Designing a nanobody against a LysR family regulator

A lysine near the start of the target chain meets the starting nanobody in several ways at once: a salt bridge, a hydrogen bond to the binder's backbone, and side-chain packing. It belongs to a largely helical site on a LysR family transcriptional regulator from Actinobacillus. The structures and outcomes that follow are all computed, and none has been checked by experiment.

The target sequence, possibly a single domain: METVKALLILGKVLDAGNMSQVARELGISSSAVSQHIRQLEKHYGIRVLNRTTRKISPTEAGQILWQGAKEIEHALVSNISTKSDRSSNRF

The starting nanobody: QVQLQESGGGLVQPGGSLRLSCAASGDVFFLINSGWYRQSPGKQRELVATISDFGDTEHVYSVKGRFTISRENAKNAWYLQMNSLKPEDTGVYYCHARDISGRESWGQGTQVTVSS

This is the structural model for those sequences.
Amino acid sequence: METVKALLILGKVLDAGNMSQVARELGISSSAVSQHIRQLEKHYGIRVLNRTTRKISPTEAGQILWQGAKEIEHALVSNISTKSDRSSNRF
Amino acid sequence: QVQLQESGGGLVQPGGSLRLSCAASGDVFFLINSGWYRQSPGKQRELVATISDFGDTEHVYSVKGRFTISRENAKNAWYLQMNSLKPEDTGVYYCHARDISGRESWGQGTQVTVSS
């Protein structure tokens, strides 16, 4: 559950190329943004951002998760209907 | 949608204490930031304190050391402990939340009046 939030935050960070911008948009500290990303890395046992560069850049695993984050974000935004409840069951 | 309900406001003498509570319901899983704002008559709504889902807190300078925000994740609730209240703390206090998409939710507001 927390993993999904952390994945979405990773996607936002990579889209913006800037942790401080994402922190401002979400109303949390840059440290909290970093903590979400570290939590994701710990959960999967991987690194998603390159440690040796000043610029934000994804590792190979980070690139895959970035794509997954975009797909999840798109699905959440696209599913706005209040589902006409019995008609929703026809799907 | 997230629905927020405040409680705990009231009338108190200078130097007194109040504890505000906010209960959140609805789509609460994606909340990333929770907080309290206040509005004095004739003024704009201003931030008082925030708490992240990791427990990081921020308080505006005028309330540091007197007010403490806290969060109870199991209840989807957060609180504002207000100590050493001053007349200038008088106002309507609103609980506030922001989700991962940047959407904001507001409570109805609860009146806090600090008067002798």

Numbering is sequential along each chain, not by an antibody scheme. The lysine is the target's Lys5, and the starting design is our first running best.

1. With methionine in place of Arg98 in CDR3, does the binder become less sticky toward the target? No, it is predicted to be about as sticky. Both side chains lie against the target's Leu26, suggesting that this contact needs no charge. Arginine stays.

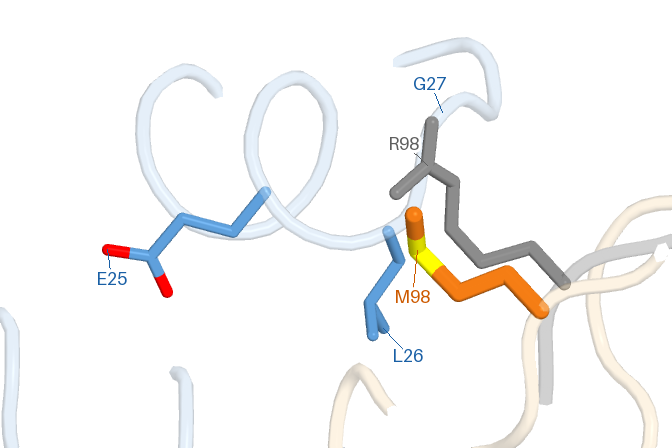
Methionine in place of Arg98 near target Glu25, Leu26 and Gly27, with the old side chain gray, the new one orange and target residues blue. Each close-up shows one of several predicted models, with close polar atoms joined by dashes; the text goes by what most predictions agree on, which may be fewer bonds.

2. Could tyrosine in place of Phe29 in CDR1 cost the binder some grip? No, the modelled grip stays much as before. Either ring rests on the target's Met1, and the added hydroxyl brings no evident benefit. We keep phenylalanine.

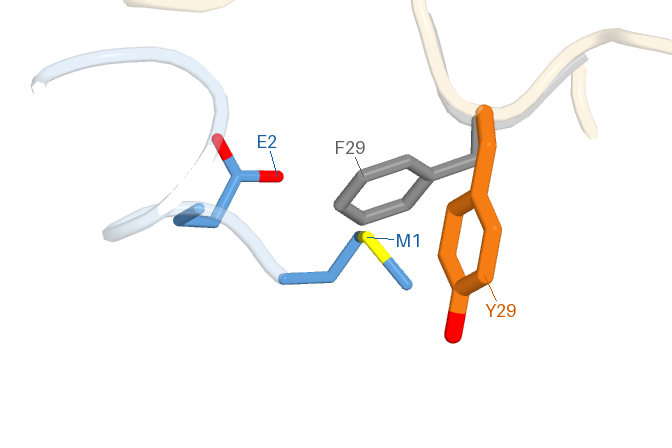
Tyrosine in place of Phe29, beside target Met1 and Glu2.

3. Compare tyrosine in place of Phe30 in CDR1 with the running best: which binds more tightly? Neither; the predictions look equivalent. The ring trades the target's Leu8 for its Leu76, one greasy partner for another. Phenylalanine remains.

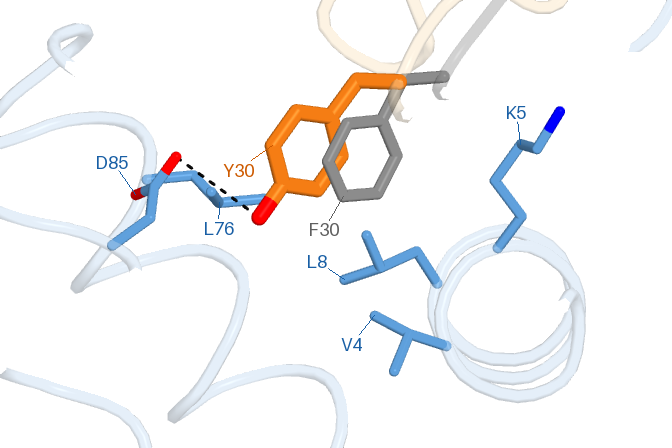
Tyrosine in place of Phe30, near target Leu8 and Leu76.

4. Does methionine in place of Ser34 in CDR1 strengthen, weaken or preserve binding? It preserves it, by this estimate. Neither residue makes lasting contact with the target, and we keep serine.

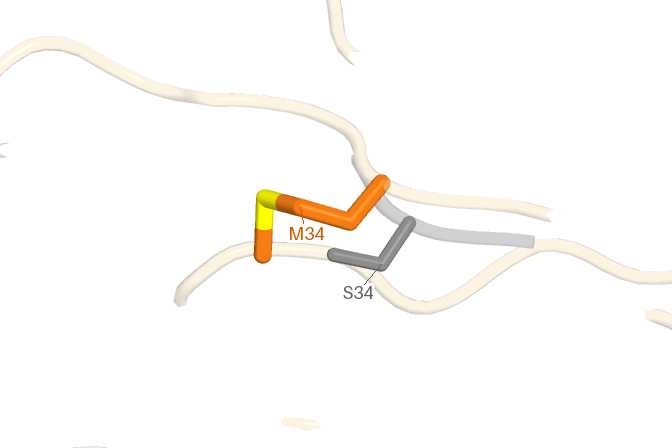
Methionine in place of Ser34, with no target residue near enough to draw.

5. With valine in place of Ile32 in CDR1, is the binder less sticky? No, about equally sticky in the model. The shorter side chain keeps the target's Lys5 and Leu26 and lets go of Ile28 and His36 at no apparent cost. The running best is unchanged.

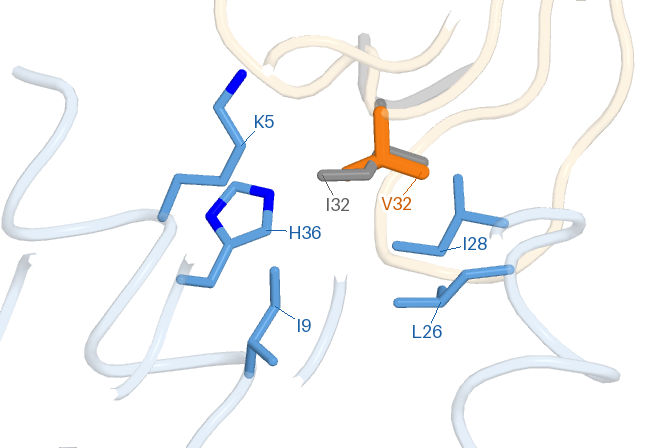
Valine in place of Ile32, among target Lys5, Leu26, Ile28 and His36.

6. Could proline in place of Ser52, with glutamate in place of Asp56, both in CDR2, loosen the grip? No, the computed grip holds about steady. Proline only grazes the target's Ile28, where serine sat snugly, and glutamate loses aspartate's faint touch on target Ser29 and Ala32. The binder's Asp53 also loses its hydrogen bond to target His36, though new packing by the binder's Phe30 and Ile32 may compensate. Neither replacement is kept.

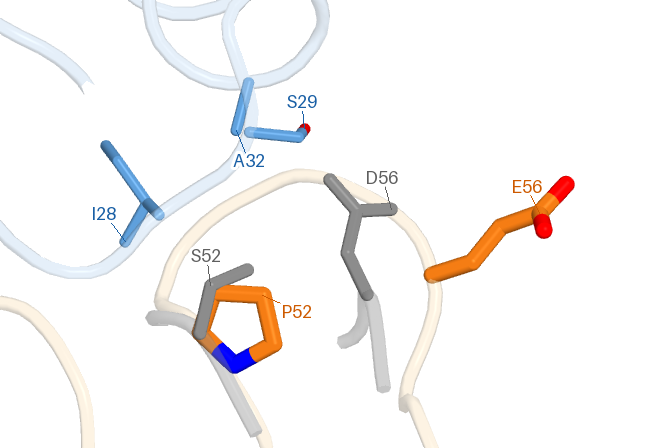
Proline and glutamate in place of Ser52 and Asp56, near target Ile28, Ser29 and Ala32.

7. Which binds more tightly, the design with tryptophan in place of Ile100 in CDR3 or the running best? The tryptophan design, by prediction. Isoleucine touches the target's Leu8 and Ile9, and its backbone hydrogen-bonds to Lys12. Tryptophan gives up Ile9 and that bond, but spreads across target Leu8, Lys12, Glu73 and Leu76. Its broad ring probably buries more surface, including the carbon stems of the charged residues. This becomes the running best.

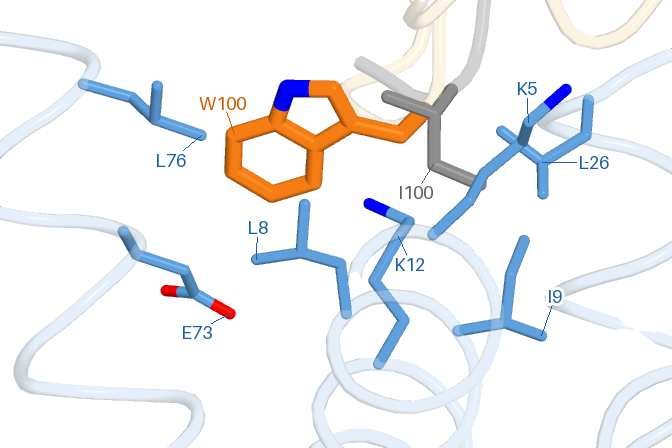
Tryptophan in place of Ile100, among target Leu8, Ile9, Lys12, Glu73 and Leu76.

8. What is your estimate for serine in place of Trp100: stronger, weaker or unchanged binding? Far weaker, by the model's estimate. The binder can no longer be placed reliably on the target. A small polar side chain presumably cannot cover the patch around target Leu8 as isoleucine and tryptophan do. Tryptophan stays.

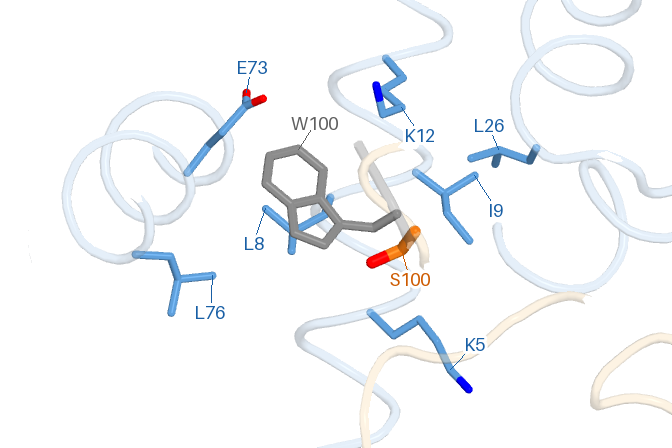
Serine in place of Trp100, with target Leu8, Lys12, Glu73 and Leu76.

9. Does leucine in place of Arg103 in CDR3 make the binder less sticky? No, predicted stickiness is about the same. Arginine merely brushes the target's Ile80 and leucine finds no regular partner, so little seems at stake. We keep arginine.

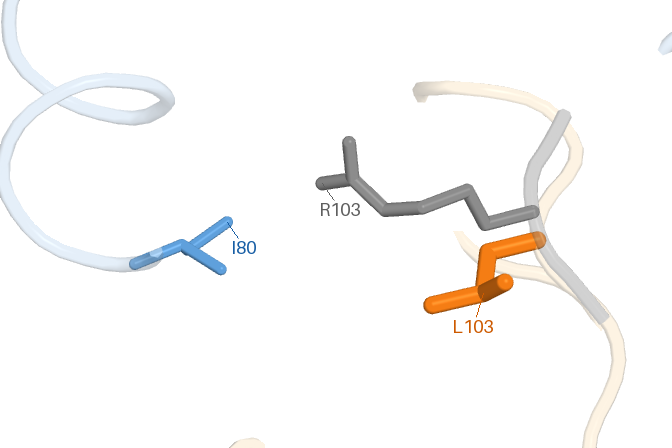
Leucine in place of Arg103, near target Ile80.

10. Could aspartate in place of Phe30 cost some grip? Yes, the predicted grip loosens greatly. In the running best the ring nestles against the target's Val4, Leu8 and Leu76; with aspartate, no trustworthy binding arrangement emerges. A short, charged group is probably costly to bury among these hydrocarbons. Phenylalanine stays.

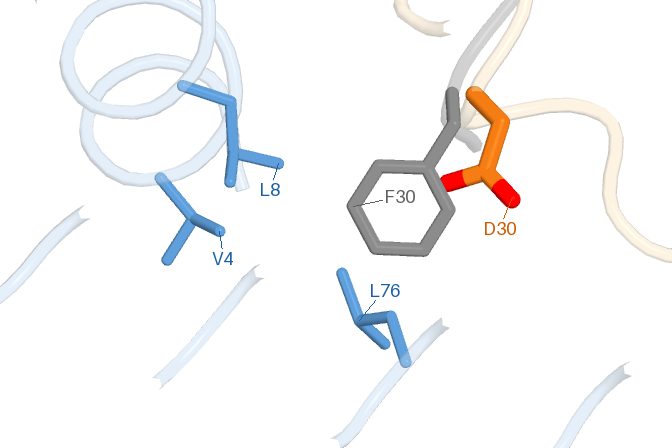
Aspartate in place of Phe30, with target Val4, Leu8 and Leu76.

11. Compare valine in place of Ile32, now alongside Trp100, with the running best: which binds more tightly? The valine design, in the model. It retains the target's Lys5 and Leu26 while releasing Ile9 and Ile28. The contacts do not explain the gain, but the same replacement was neutral before Trp100 arrived, so its value appears to depend on context. Valine joins the running best.

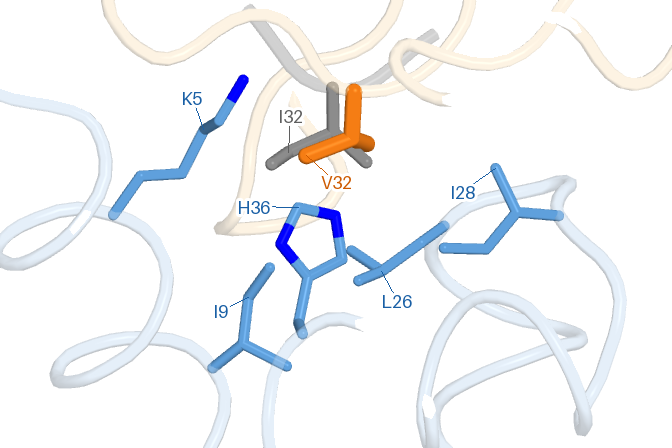
Valine in place of Ile32, among target Lys5, Ile9, Leu26 and Ile28.

12. Do glutamine in place of Phe29 and serine in place of Asp99, in CDR1 and CDR3, strengthen, weaken or preserve binding? Together they preserve it, by this estimate. Glutamine still lies on the target's Met1, and serine skims target Leu26 as aspartate does. A ring seems optional at 29, but neither replacement is carried forward.

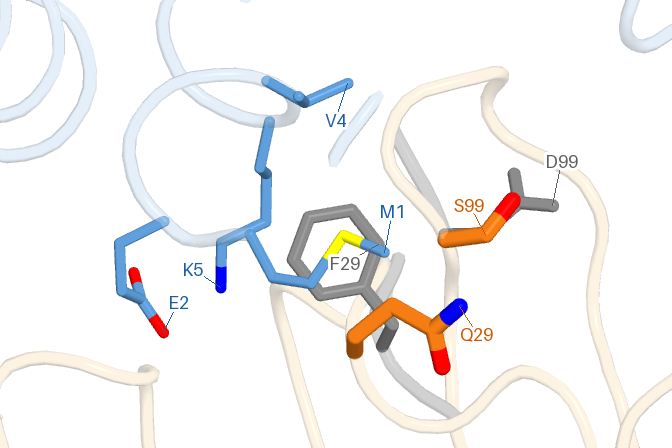
Glutamine and serine in place of Phe29 and Asp99, with target Met1, Glu2, Val4 and Lys5.

13. With tyrosine in place of Arg98, does the binder become less sticky? Yes, it is predicted to, even though tyrosine keeps the target's Leu26 and adds Gly27. Since methionine was tolerated, a flexible chain may fit here better than a rigid ring. Arginine remains.

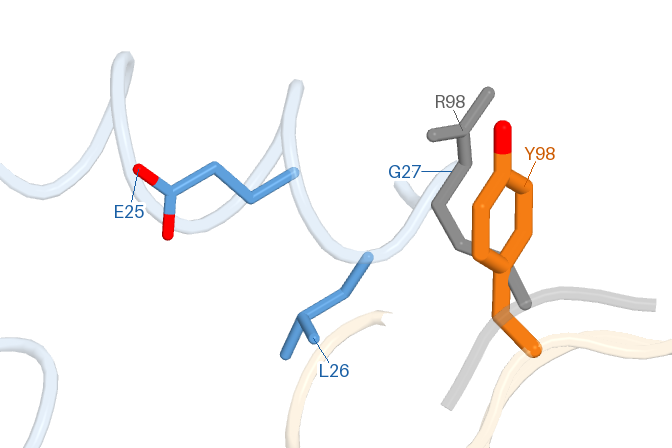
Tyrosine in place of Arg98, beside target Glu25, Leu26 and Gly27.

14. Could aspartate in place of Ser52, with leucine in place of Phe54, both in CDR2, cost some grip? No, the modelled grip tightens. Aspartate meets the target's Ile28 as serine does, while leucine keeps target Ala32, Gln35 and His36 but leaves Gln39. Leucine may sit more comfortably on this helix, though the contacts show no clear cause and we cannot credit either replacement alone. Both enter the running best.

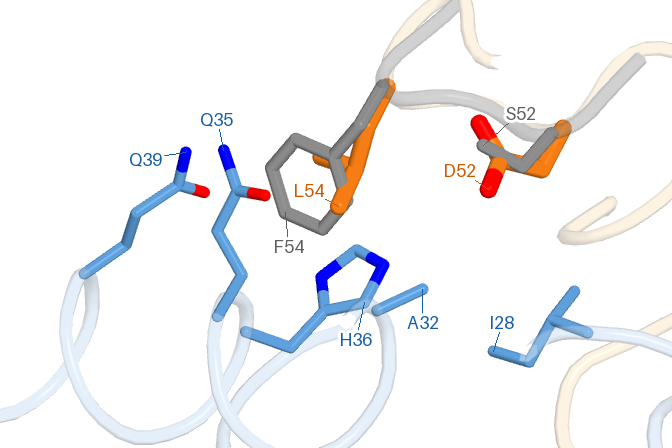
Aspartate and leucine in place of Ser52 and Phe54, near target Ile28, Ala32, Gln35, His36 and Gln39.

15. Set leucine in place of Val32 against the running best: which binds more tightly? The running best is predicted to. Leucine adds the target's Ile9 to Lys5 and Leu26, but the binder's neighboring Asn33 loses contact with target Ile28. With Trp100 present, both larger side chains fare worse than valine, which suggests limited room. Valine stays.

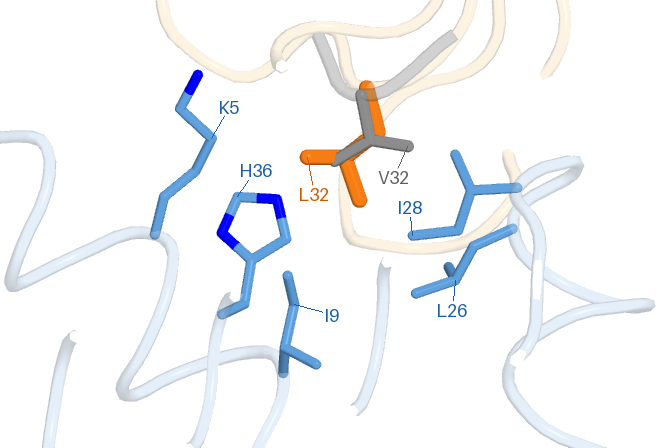
Leucine in place of Val32, among target Lys5, Ile9, Leu26 and Ile28.

16. Would isoleucine in place of Phe30 strengthen, weaken or preserve binding? It weakens it, by this estimate. Phenylalanine reaches the target's Leu8 and Leu76, whereas isoleucine holds neither, although the binder's Phe29 picks up Leu76. The shorter, branched side chain apparently lacks the reach. We keep phenylalanine.

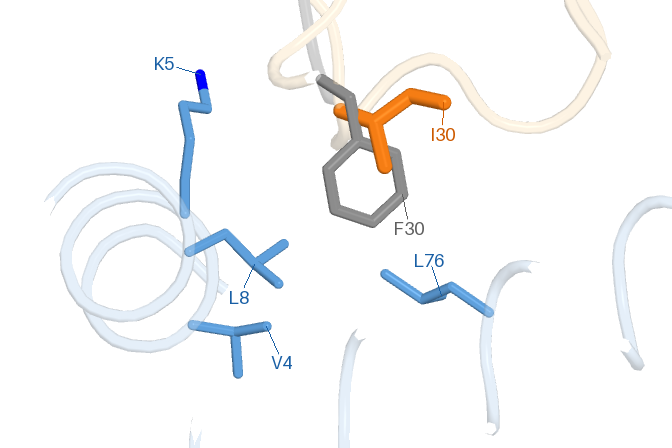
Isoleucine in place of Phe30, near target Leu8 and Leu76.

17. With methionine in place of Phe30, is the binder less sticky? No, it is computed to be about as sticky. Methionine loses the target's Leu76 but still reaches Leu8, so a long nonpolar chain can apparently stand in for the ring. The running best is unchanged.

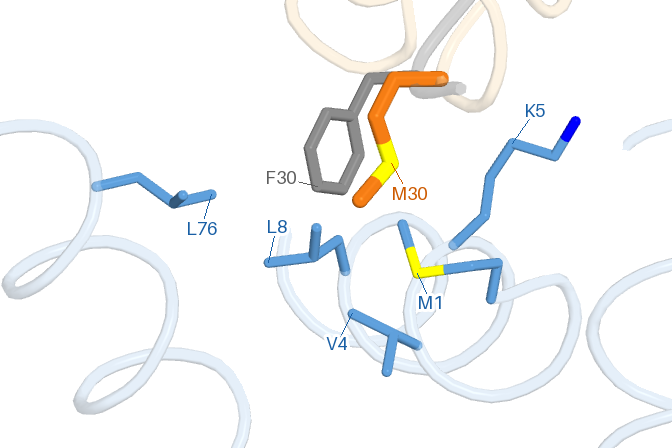
Methionine in place of Phe30, near target Val4, Leu8 and Leu76.

18. Could arginine in place of Gly102 in CDR3 cost some grip? Yes, the predicted grip loosens. Glycine sits lightly by the target's Glu25 and Leu26, while arginine presses against Glu25 with no salt bridge appearing. The loop may need glycine's small size or flexibility, so glycine stays.

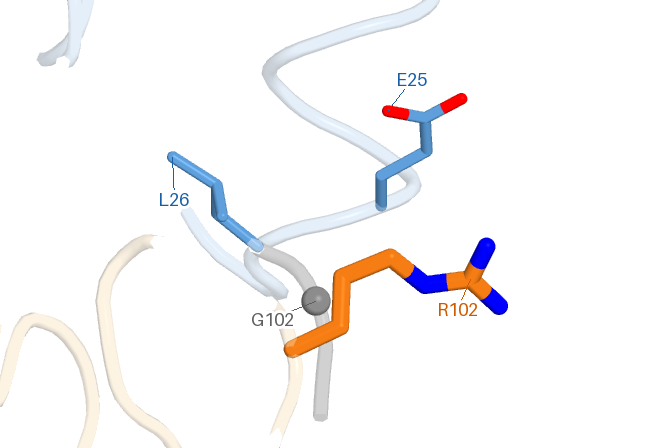
Arginine in place of Gly102, beside target Glu25 and Leu26.

19. Compare tyrosine in place of Phe30 with the present running best: which binds more tightly? Neither; they look equivalent in the model. Both rings contact the target's Leu8 and Leu76, and the hydroxyl again seems to add nothing. Phenylalanine remains.

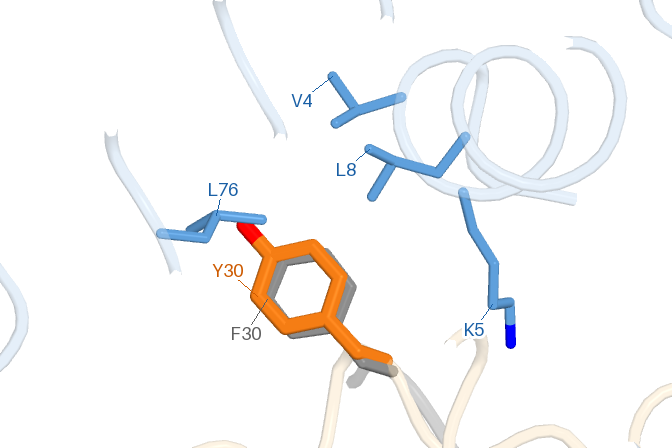
Tyrosine in place of Phe30, with target Val4, Leu8 and Leu76.

The best design overall carries Val32, Asp52, Leu54 and Trp100. It is predicted to bind far better than the start, with a confidently modelled interface.

Its sequence: QVQLQESGGGLVQPGGSLRLSCAASGDVFFLVNSGWYRQSPGKQRELVATIDDLGDTEHVYSVKGRFTISRENAKNAWYLQMNSLKPEDTGVYYCHARDWSGRESWGQGTQVTVSS

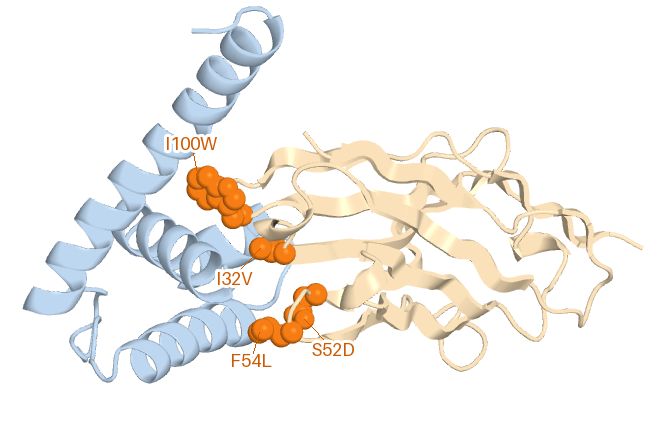
The final complex, with the target pale blue, the binder pale orange and the side chains that differ from the start as orange spheres.

What, then, does this target want? The predictions favor covering the patch around its Leu8 and Leu76 with large, mostly nonpolar side chains: tryptophan at binder position 100, and phenylalanine, tyrosine or methionine at 30. Alongside that tryptophan they favor compact valine at 32, against target Lys5 and Leu26, and the pairing of Asp52 and Leu54 against target Ile28 and the helix bearing His36. At 98, a long, flexible side chain suits target Leu26.

The final model also has polar anchors whose importance no replacement isolates. The binder's Asp53 forms a salt bridge with target Lys5 and a hydrogen bond with His36, and the binder's backbone at 29 and 31 bonds to that same lysine. Its Asn33 and Arg98 bond to the target backbone at Gly27 and Glu25, respectively.

Binder positions 29, 34 and 103 tolerate the replacements tried. The predictions argue most strongly against serine at 100 and aspartate at 30, and also against isoleucine at 30, leucine at 32, tyrosine at 98 and arginine at 102.